Biochemist: The starting design is a nanobody against a Clostridia protein, the cytotoxic translational repressor of a toxin-antitoxin stability system.

The target sequence is MTRRFRSTRKFDKQFKQLTSKTFKQAQKTIEIFMSDPTHPSLRYKKIQGTDNFYEISVNMSIRIIIEITIEASDQINTLYIIGTHDDVFPPK

The nanobody sequence is QVQLQESGGGLVQPGSSLRLSCAASGFTFDDYFMAWVRQAPGKGPEWVSSISYEGSIKWYATSVKGRFSISRDNPSKTLYLQMNSLRPEDSAVYYCARALDLDPGGPIDYRGQGTQVTVSS

A model of the two together, with the target as the first chain:
């Protein structure tokens, strides 16, 4: 199963609006997620109560929500939304 | 109809820079991932770089990372590739592509006719 990556337009706009410091942290987090989703700094986990949403941590307050779907036996990892915990839960 | 028109290629010496442009029309440019793919004679296509809707996520082939920079200007419907420190192995036809994913070798549904980049001494 090959891991493939997308983003939503909402995520991309939110990402662009981050402070310079958080933007750099989020870029690094995304690079790590794309290369090694088991890296402990990600705190990668499934969001309870959903079928296919996961979270990774950029820092103490900022999360990225990831939607995972399957297309033609490939795992599609969509960077869905980014923000503080209250801003991103529950994912819609 | 979707149209992608590349420009900015040429014959340059090693170490030179070129800036490729791609004019897009016939679709809502802002709503698509975009990519550059290149193909040297006798070789298969090679993914070079991809960019997200607003340009905030950029991904590069290992062979070009640190030397090439992808960007887009959504108001002008234009995709760019800044190529610095060019090497002979960068010689290829470069294609602007509308991509379905951000990742290397991801599916594309349209590409232009390409622009030739030749790096030789």

How does it sit?

Structural biologist: The structures are models, and every effect on binding is an estimate that no experiment has checked. Numbering runs sequentially along each chain, without an antibody scheme. CDR1 lies against target residues Arg6, Ser7 and Arg9. CDR2 covers the helix carrying Asp12 and Phe15 and reaches Met34, while CDR3 follows the strand from Arg4 to Arg6. Each mutant is made from the best design so far, the template.

Biochemist: What happens with alanine in place of Tyr53?

Structural biologist: This CDR2 tyrosine rests against target Thr8 and Arg9, its backbone hydrogen-bonded to Asp12. The mutation is predicted to diminish binding greatly. No reliable pose emerges, so I can only infer that the ring helps seat the loop.

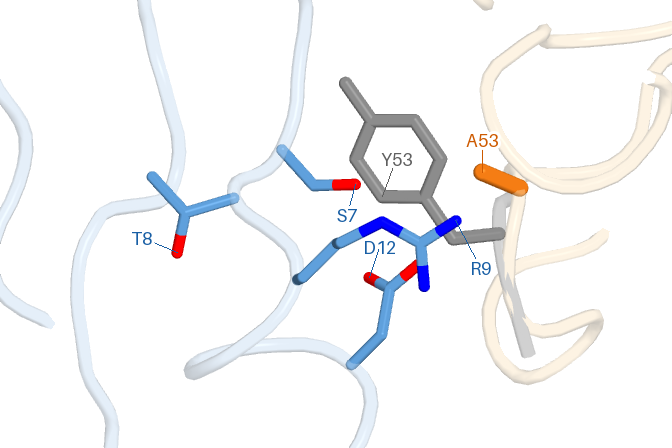
Alanine in place of Tyr53, near target Thr8, Arg9 and Asp12, with the old side chain gray, the new one orange and target residues blue. Throughout, dashed lines are the polar contacts of just the one model drawn; the text goes by what most predictions agree on, which may be fewer bonds.

Biochemist: And leucine in place of Ile57, with proline in place of Asp101?

Structural biologist: Ile57 in CDR2 touches target Phe11 and Phe15, and Asp101 in CDR3 forms salt bridges with Arg4 and Arg6. Predicted binding diminishes sharply, and the nanobody's placement is uncertain. Altered branching, lost charge or a constrained backbone could each be responsible.

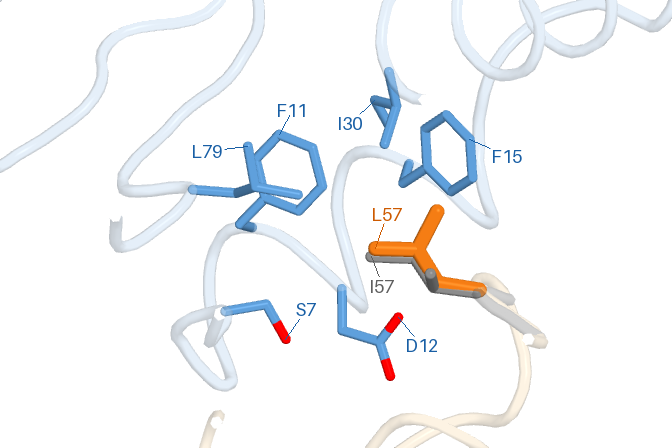
Leucine in place of Ile57, overlaid on the template's pose near target Phe11 and Phe15.

Biochemist: What about leucine in place of Trp59?

Structural biologist: That CDR2 tryptophan leans on target Met34. Leucine is predicted to boost binding, and this mutant becomes the template. The Met34 contact survives, and the binder's Asp101 now nestles against target Arg4. A smaller hydrophobic group may let the nanobody settle more comfortably.

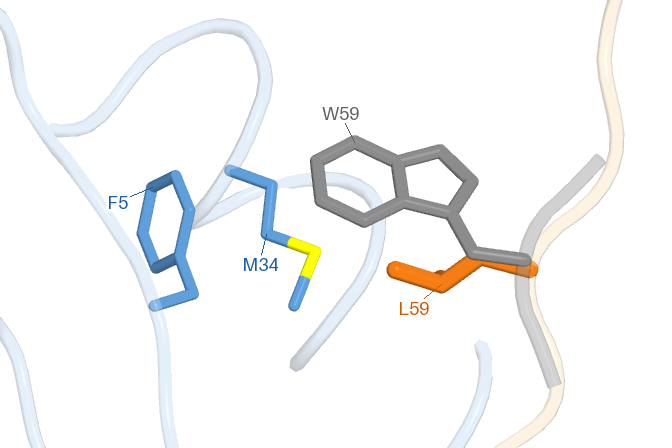
Leucine in place of Trp59, near target Phe5 and Met34.

Biochemist: How does glycine fare in place of Tyr53?

Structural biologist: It removes the ring lying on target Thr8 and Arg9, and is predicted to diminish binding, so tyrosine stays. Glycine only grazes Asp12. As with alanine, the missing ring is the likely cost.

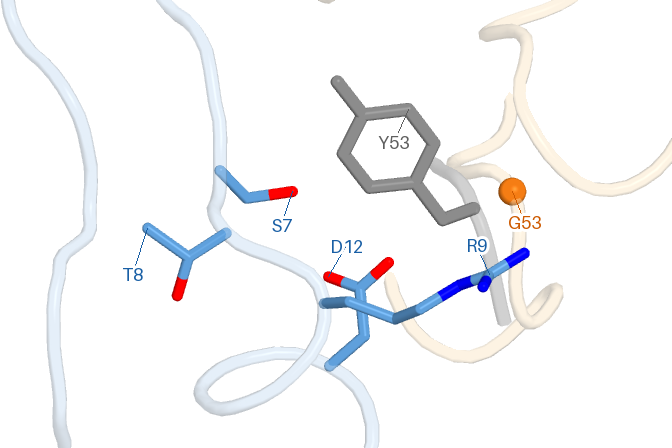
Glycine in place of Tyr53, near target Thr8, Arg9 and Asp12.

Biochemist: Suppose that glycine comes with valine in place of Ile57?

Structural biologist: That trims both the ring over target Thr8 and Arg9 and the side chain against Phe11 and Phe15. The pair is predicted to diminish binding severely, with no dependable pose. Shrinking both may leave CDR2 too little grip on the helix.

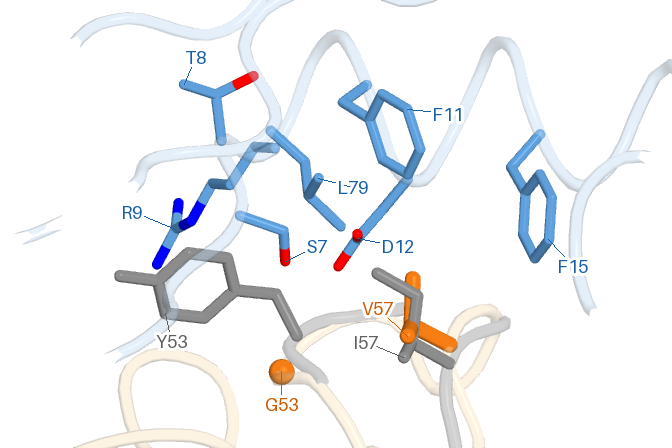
Glycine in place of Tyr53 and valine in place of Ile57, near target Arg9, Phe11 and Phe15.

Biochemist: What does tryptophan do in place of Glu54?

Structural biologist: This CDR2 glutamate contacts target Arg9, Asp12 and Lys13 and pairs with Lys16. Tryptophan is predicted to diminish binding greatly. It keeps those neighbors but exchanges the Lys16 salt bridge for a backbone hydrogen bond. A bulky aromatic group probably suits this charged surface poorly.

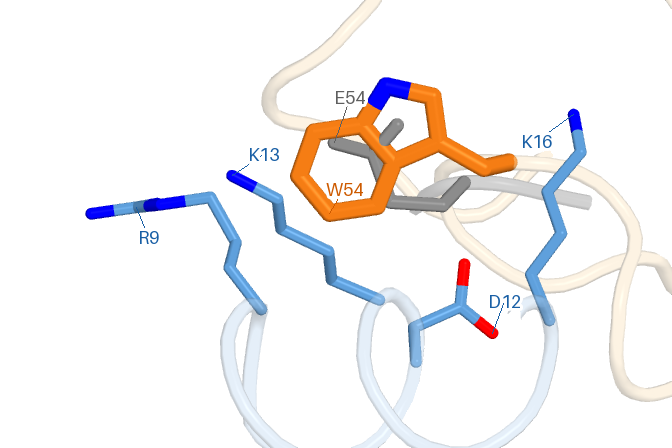
Tryptophan in place of Glu54, near target Arg9, Asp12, Lys13 and Lys16.

Biochemist: And arginine in place of Pro107?

Structural biologist: The proline, in CDR3, sits against target Arg4. Arginine is predicted to boost binding and joins Leu59 in the template. It forms a salt bridge with target Glu71, despite approaching the positive Arg4 and Arg6. Arg4 switches its salt bridge from the binder's Asp101 to Asp103 and gains a hydrogen bond to the Gly105 backbone. These gains apparently outweigh the repulsion.

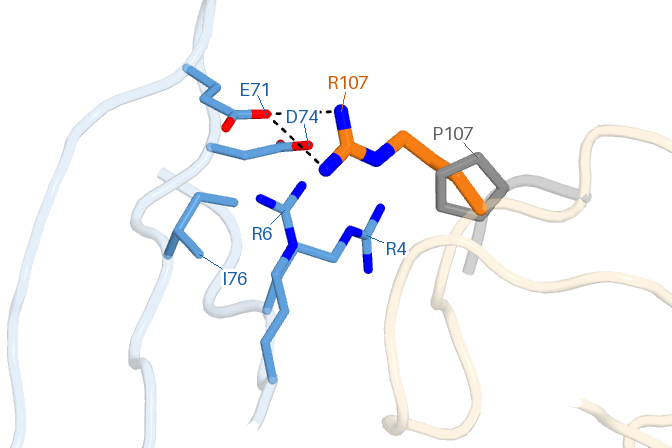
Arginine in place of Pro107, near target Arg4, Arg6 and Glu71.

Biochemist: What of glutamate in place of Ser52, with arginine in place of Glu54?

Structural biologist: Ser52 hydrogen-bonds to target Asp12, and in this template Glu54 pairs with Arg9. Together the mutations are predicted to diminish binding steeply, leaving no trustworthy pose. Each could bring like charges together, glutamate beside Asp12 and arginine beside Arg9 and Lys13.

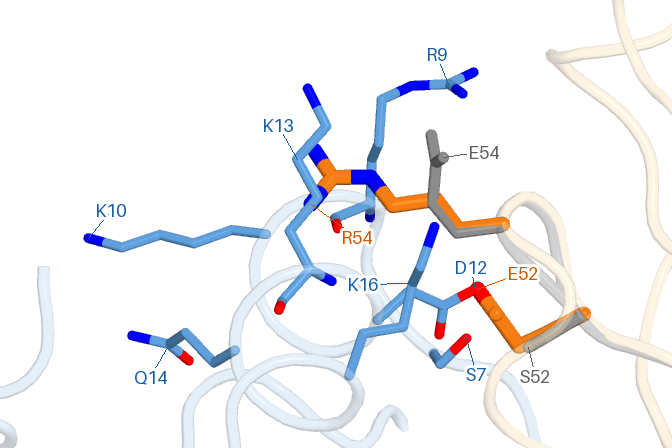
Glutamate in place of Ser52 and arginine in place of Glu54, overlaid on the template's pose near target Arg9, Asp12 and Lys13.

Biochemist: How about tyrosine in place of Phe33, with asparagine in place of Asp103?

Structural biologist: Phe33 in CDR1 covers target Arg6 and Ser7, while Asp103 pairs with Arg4 and hydrogen-bonds to the Phe5 backbone. Modeled binding diminishes greatly. Tyrosine adds a hydrogen bond to the Ser7 backbone, and asparagine one to the Arg3 backbone, but position 103 loses its salt bridge. The binder's Arg107 also releases Glu71, and its Asp101 shifts from Arg6 to Arg4. The disturbed charge network may be the cause, though neither mutation can be singled out.

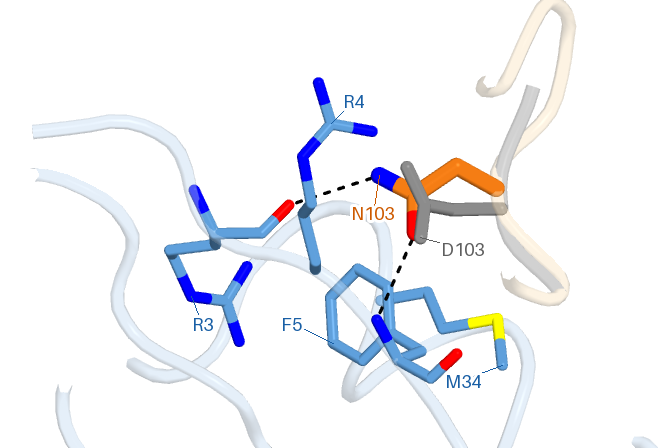
Asparagine in place of Asp103, near target Arg3, Arg4 and Phe5.

Biochemist: And glutamate in place of Asp101?

Structural biologist: The aspartate touches target Arg4 and pairs with Arg6. Predicted binding is essentially unchanged, so the template stands. Glutamate keeps the salt bridge and spreads across Arg4, Phe5 and Arg6, but approaches the negative Glu71. Those effects may cancel.

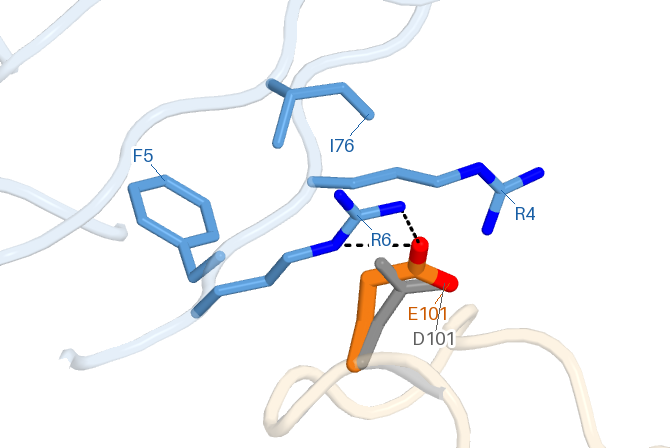
Glutamate in place of Asp101, near target Arg4, Phe5 and Arg6.

Biochemist: What about glutamate in place of Phe33?

Structural biologist: Replacing the ring over target Arg6 and Ser7 is predicted to diminish binding sharply. Glutamate hydrogen-bonds to Ser7 without forming a salt bridge to Arg6. The binder's Tyr53 also loses its bond to Asp12, and Ile57 its contact with Phe15. Polar bonds seem a poor substitute for the ring's packing.

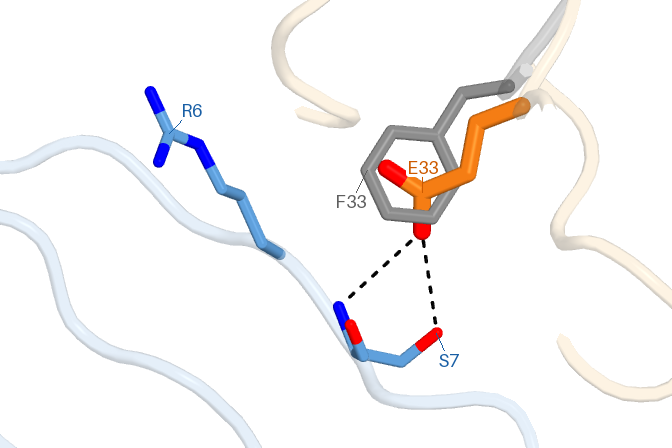
Glutamate in place of Phe33, near target Arg6 and Ser7.

Biochemist: Suppose we have phenylalanine in place of Tyr53 and lysine in place of Arg107?

Structural biologist: Tyr53 lies on target Thr8 and Arg9, and Arg107 pairs with Glu71. Binding is predicted to hold steady, and neither mutation is kept. Phenylalanine preserves the contacts, suggesting that the hydroxyl is dispensable. Lysine merely brushes target Asp74, giving up both the salt bridge and the nearby repulsion, perhaps an even trade.

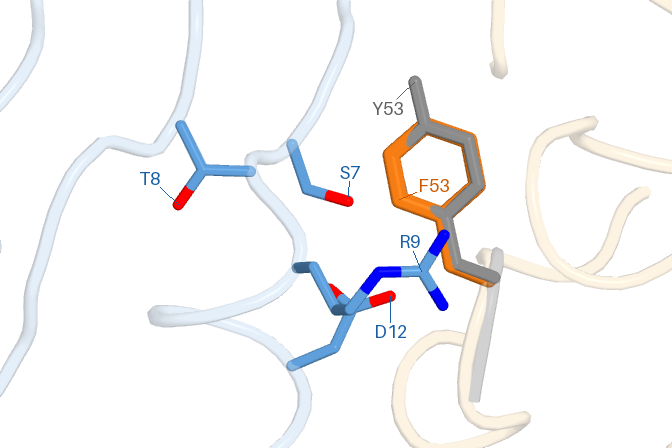
Phenylalanine in place of Tyr53, near target Thr8, Arg9 and Asp12.

Biochemist: And asparagine in place of Glu54, with glutamate in place of Asp101?

Structural biologist: Glu54 pairs with target Arg9 and touches Asp12 and Lys13, while Asp101 pairs with Arg6. This mutant is predicted to boost binding, and both mutations enter the template. Asn54 gives up the salt bridge but hydrogen-bonds to the Asp12 backbone, and the binder's Tyr53 now presses on Asp12 too. Glu101 spans target Arg4 to Arg6, while Asp103 loses its salt bridge to Arg4. Since Glu101 alone is neutral, the compact, hydrogen-donating asparagine probably drives the gain, though the two may cooperate.

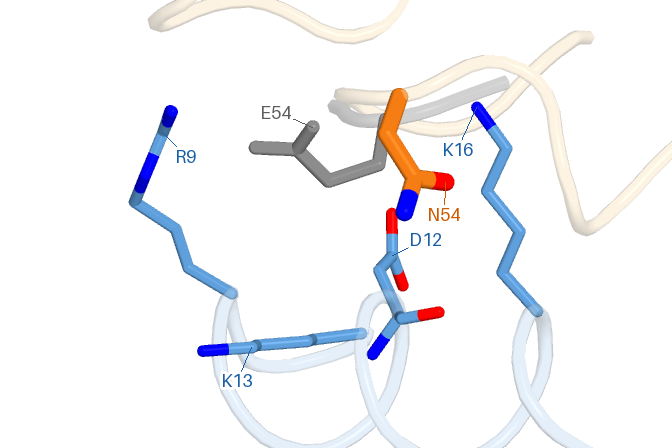
Asparagine in place of Glu54, near target Arg9, Asp12 and Lys13.

Biochemist: What does glutamine do in place of Leu100?

Structural biologist: This CDR3 residue hydrogen-bonds to target Arg6 through its backbone. Expected binding stays about level, and leucine remains. Glutamine makes the same bond, which presumably depends little on the side chain.

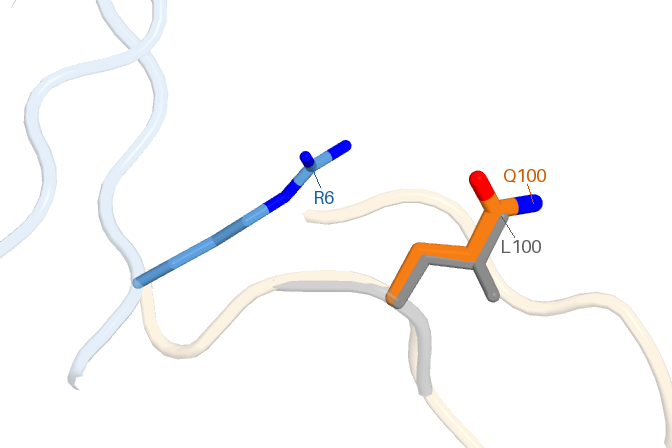
Glutamine in place of Leu100, near target Arg6.

Biochemist: How about tyrosine in place of Leu59, with asparagine in place of Asp103?

Structural biologist: Leu59 meets target Met34, and Asp103 lies along Arg4 and Phe5. The combination is predicted to diminish binding greatly. Both replacements keep those contacts, but the binder's Lys58 loses a backbone hydrogen bond to target Gln27. Glu101 gains a salt bridge to Arg4 and loses its packing against Arg6. Renewed bulk at 59 or lost charge at 103 could explain the drop.

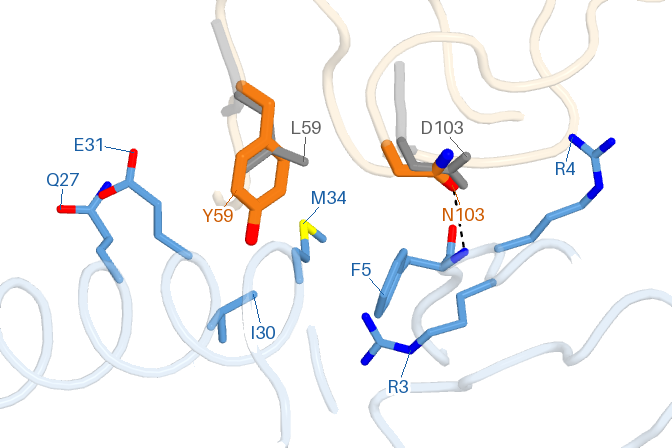
Tyrosine in place of Leu59 and asparagine in place of Asp103, near target Arg4, Phe5, Gln27 and Met34.

Biochemist: And asparagine in place of Ser56, with serine in place of Lys58?

Structural biologist: In CDR2, Ser56 bonds to the backbone of target Asp12 and touches Phe15 and Lys16, while the Lys58 backbone bonds to Gln27. Predicted binding diminishes severely. Ser58 keeps its bond. Asn56 bonds further to Asp12 but leaves Phe15, and the binder's Tyr53 and Asn54 each lose a contact with Asp12. Asparagine may crowd its neighbors, although losing the lysine could also matter.

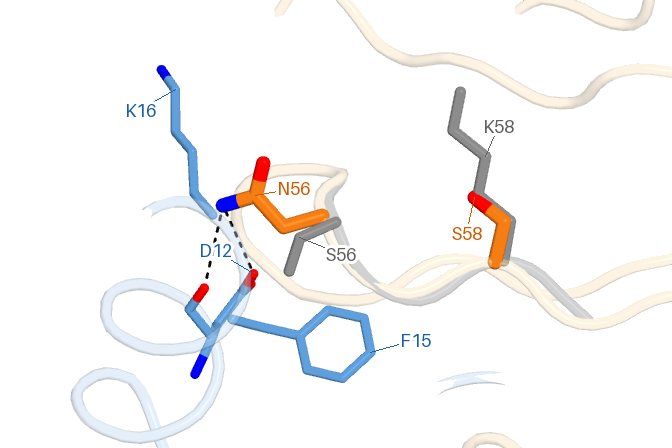
Asparagine in place of Ser56 and serine in place of Lys58, with target Asp12, Phe15 and Lys16.

Biochemist: What about tryptophan in place of Asp31?

Structural biologist: This CDR1 aspartate forms a salt bridge with target Arg9. Binding is predicted to stay much the same, and the template is retained. Tryptophan hardly reaches Arg9, and the contacts don't explain why losing the bridge costs so little.

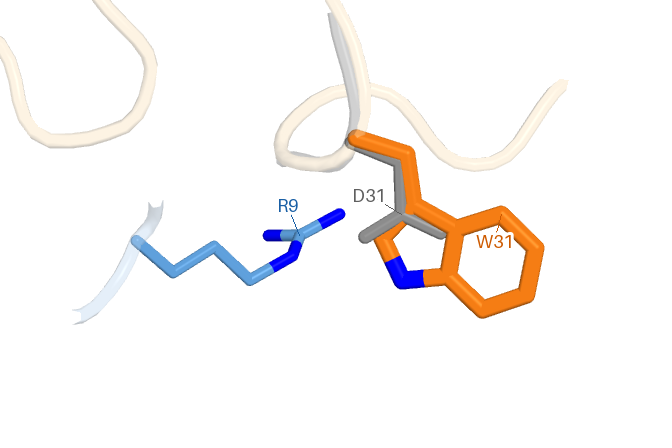
Tryptophan in place of Asp31, near target Arg9.

Biochemist: Which design comes out best overall?

Structural biologist: The one carrying Asn54, Leu59, Glu101 and Arg107. Together they are predicted to boost binding greatly over the start, with a confidently modeled interface.

Its sequence is QVQLQESGGGLVQPGSSLRLSCAASGFTFDDYFMAWVRQAPGKGPEWVSSISYNGSIKLYATSVKGRFSISRDNPSKTLYLQMNSLRPEDSAVYYCARALELDPGGRIDYRGQGTQVTVSS

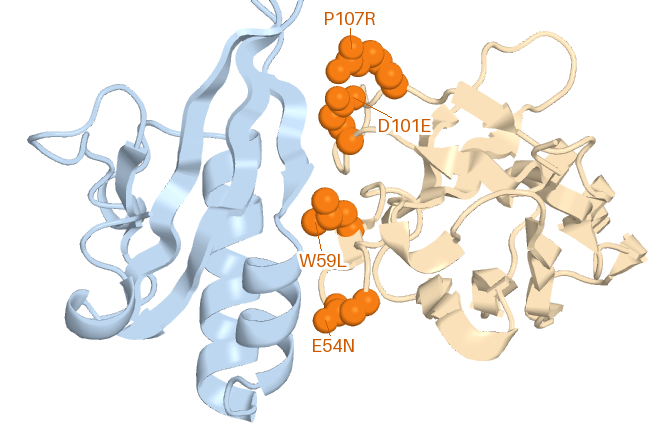
The final complex, with the target pale blue, the binder pale orange and side chains that differ from the start as orange spheres.

Biochemist: So what does this target want from a binder?

Structural biologist: The predictions favor aromatic rings at binder positions 33 and 53, covering target Arg6 through Arg9. Around target Asp12 they favor compact hydrogen-bonding residues, namely Ser52, Asn54 and Ser56. Medium-sized hydrophobic side chains suit the nonpolar patches, with Ile57 on target Phe11 and Phe15 and Leu59 on Met34. In CDR3, where the Leu102 backbone pairs with target Phe5, the favored arrangement has acids at 101 and 103 beside the target's arginines, and Arg107 reaching Glu71. Positions 31 and 100 look more tolerant.

The predictions argue against removing either ring or putting tryptophan at 54. Like charges facing the helix, a larger residue at 56 and a neutral one at 103 also look risky, though that evidence comes only from paired mutations.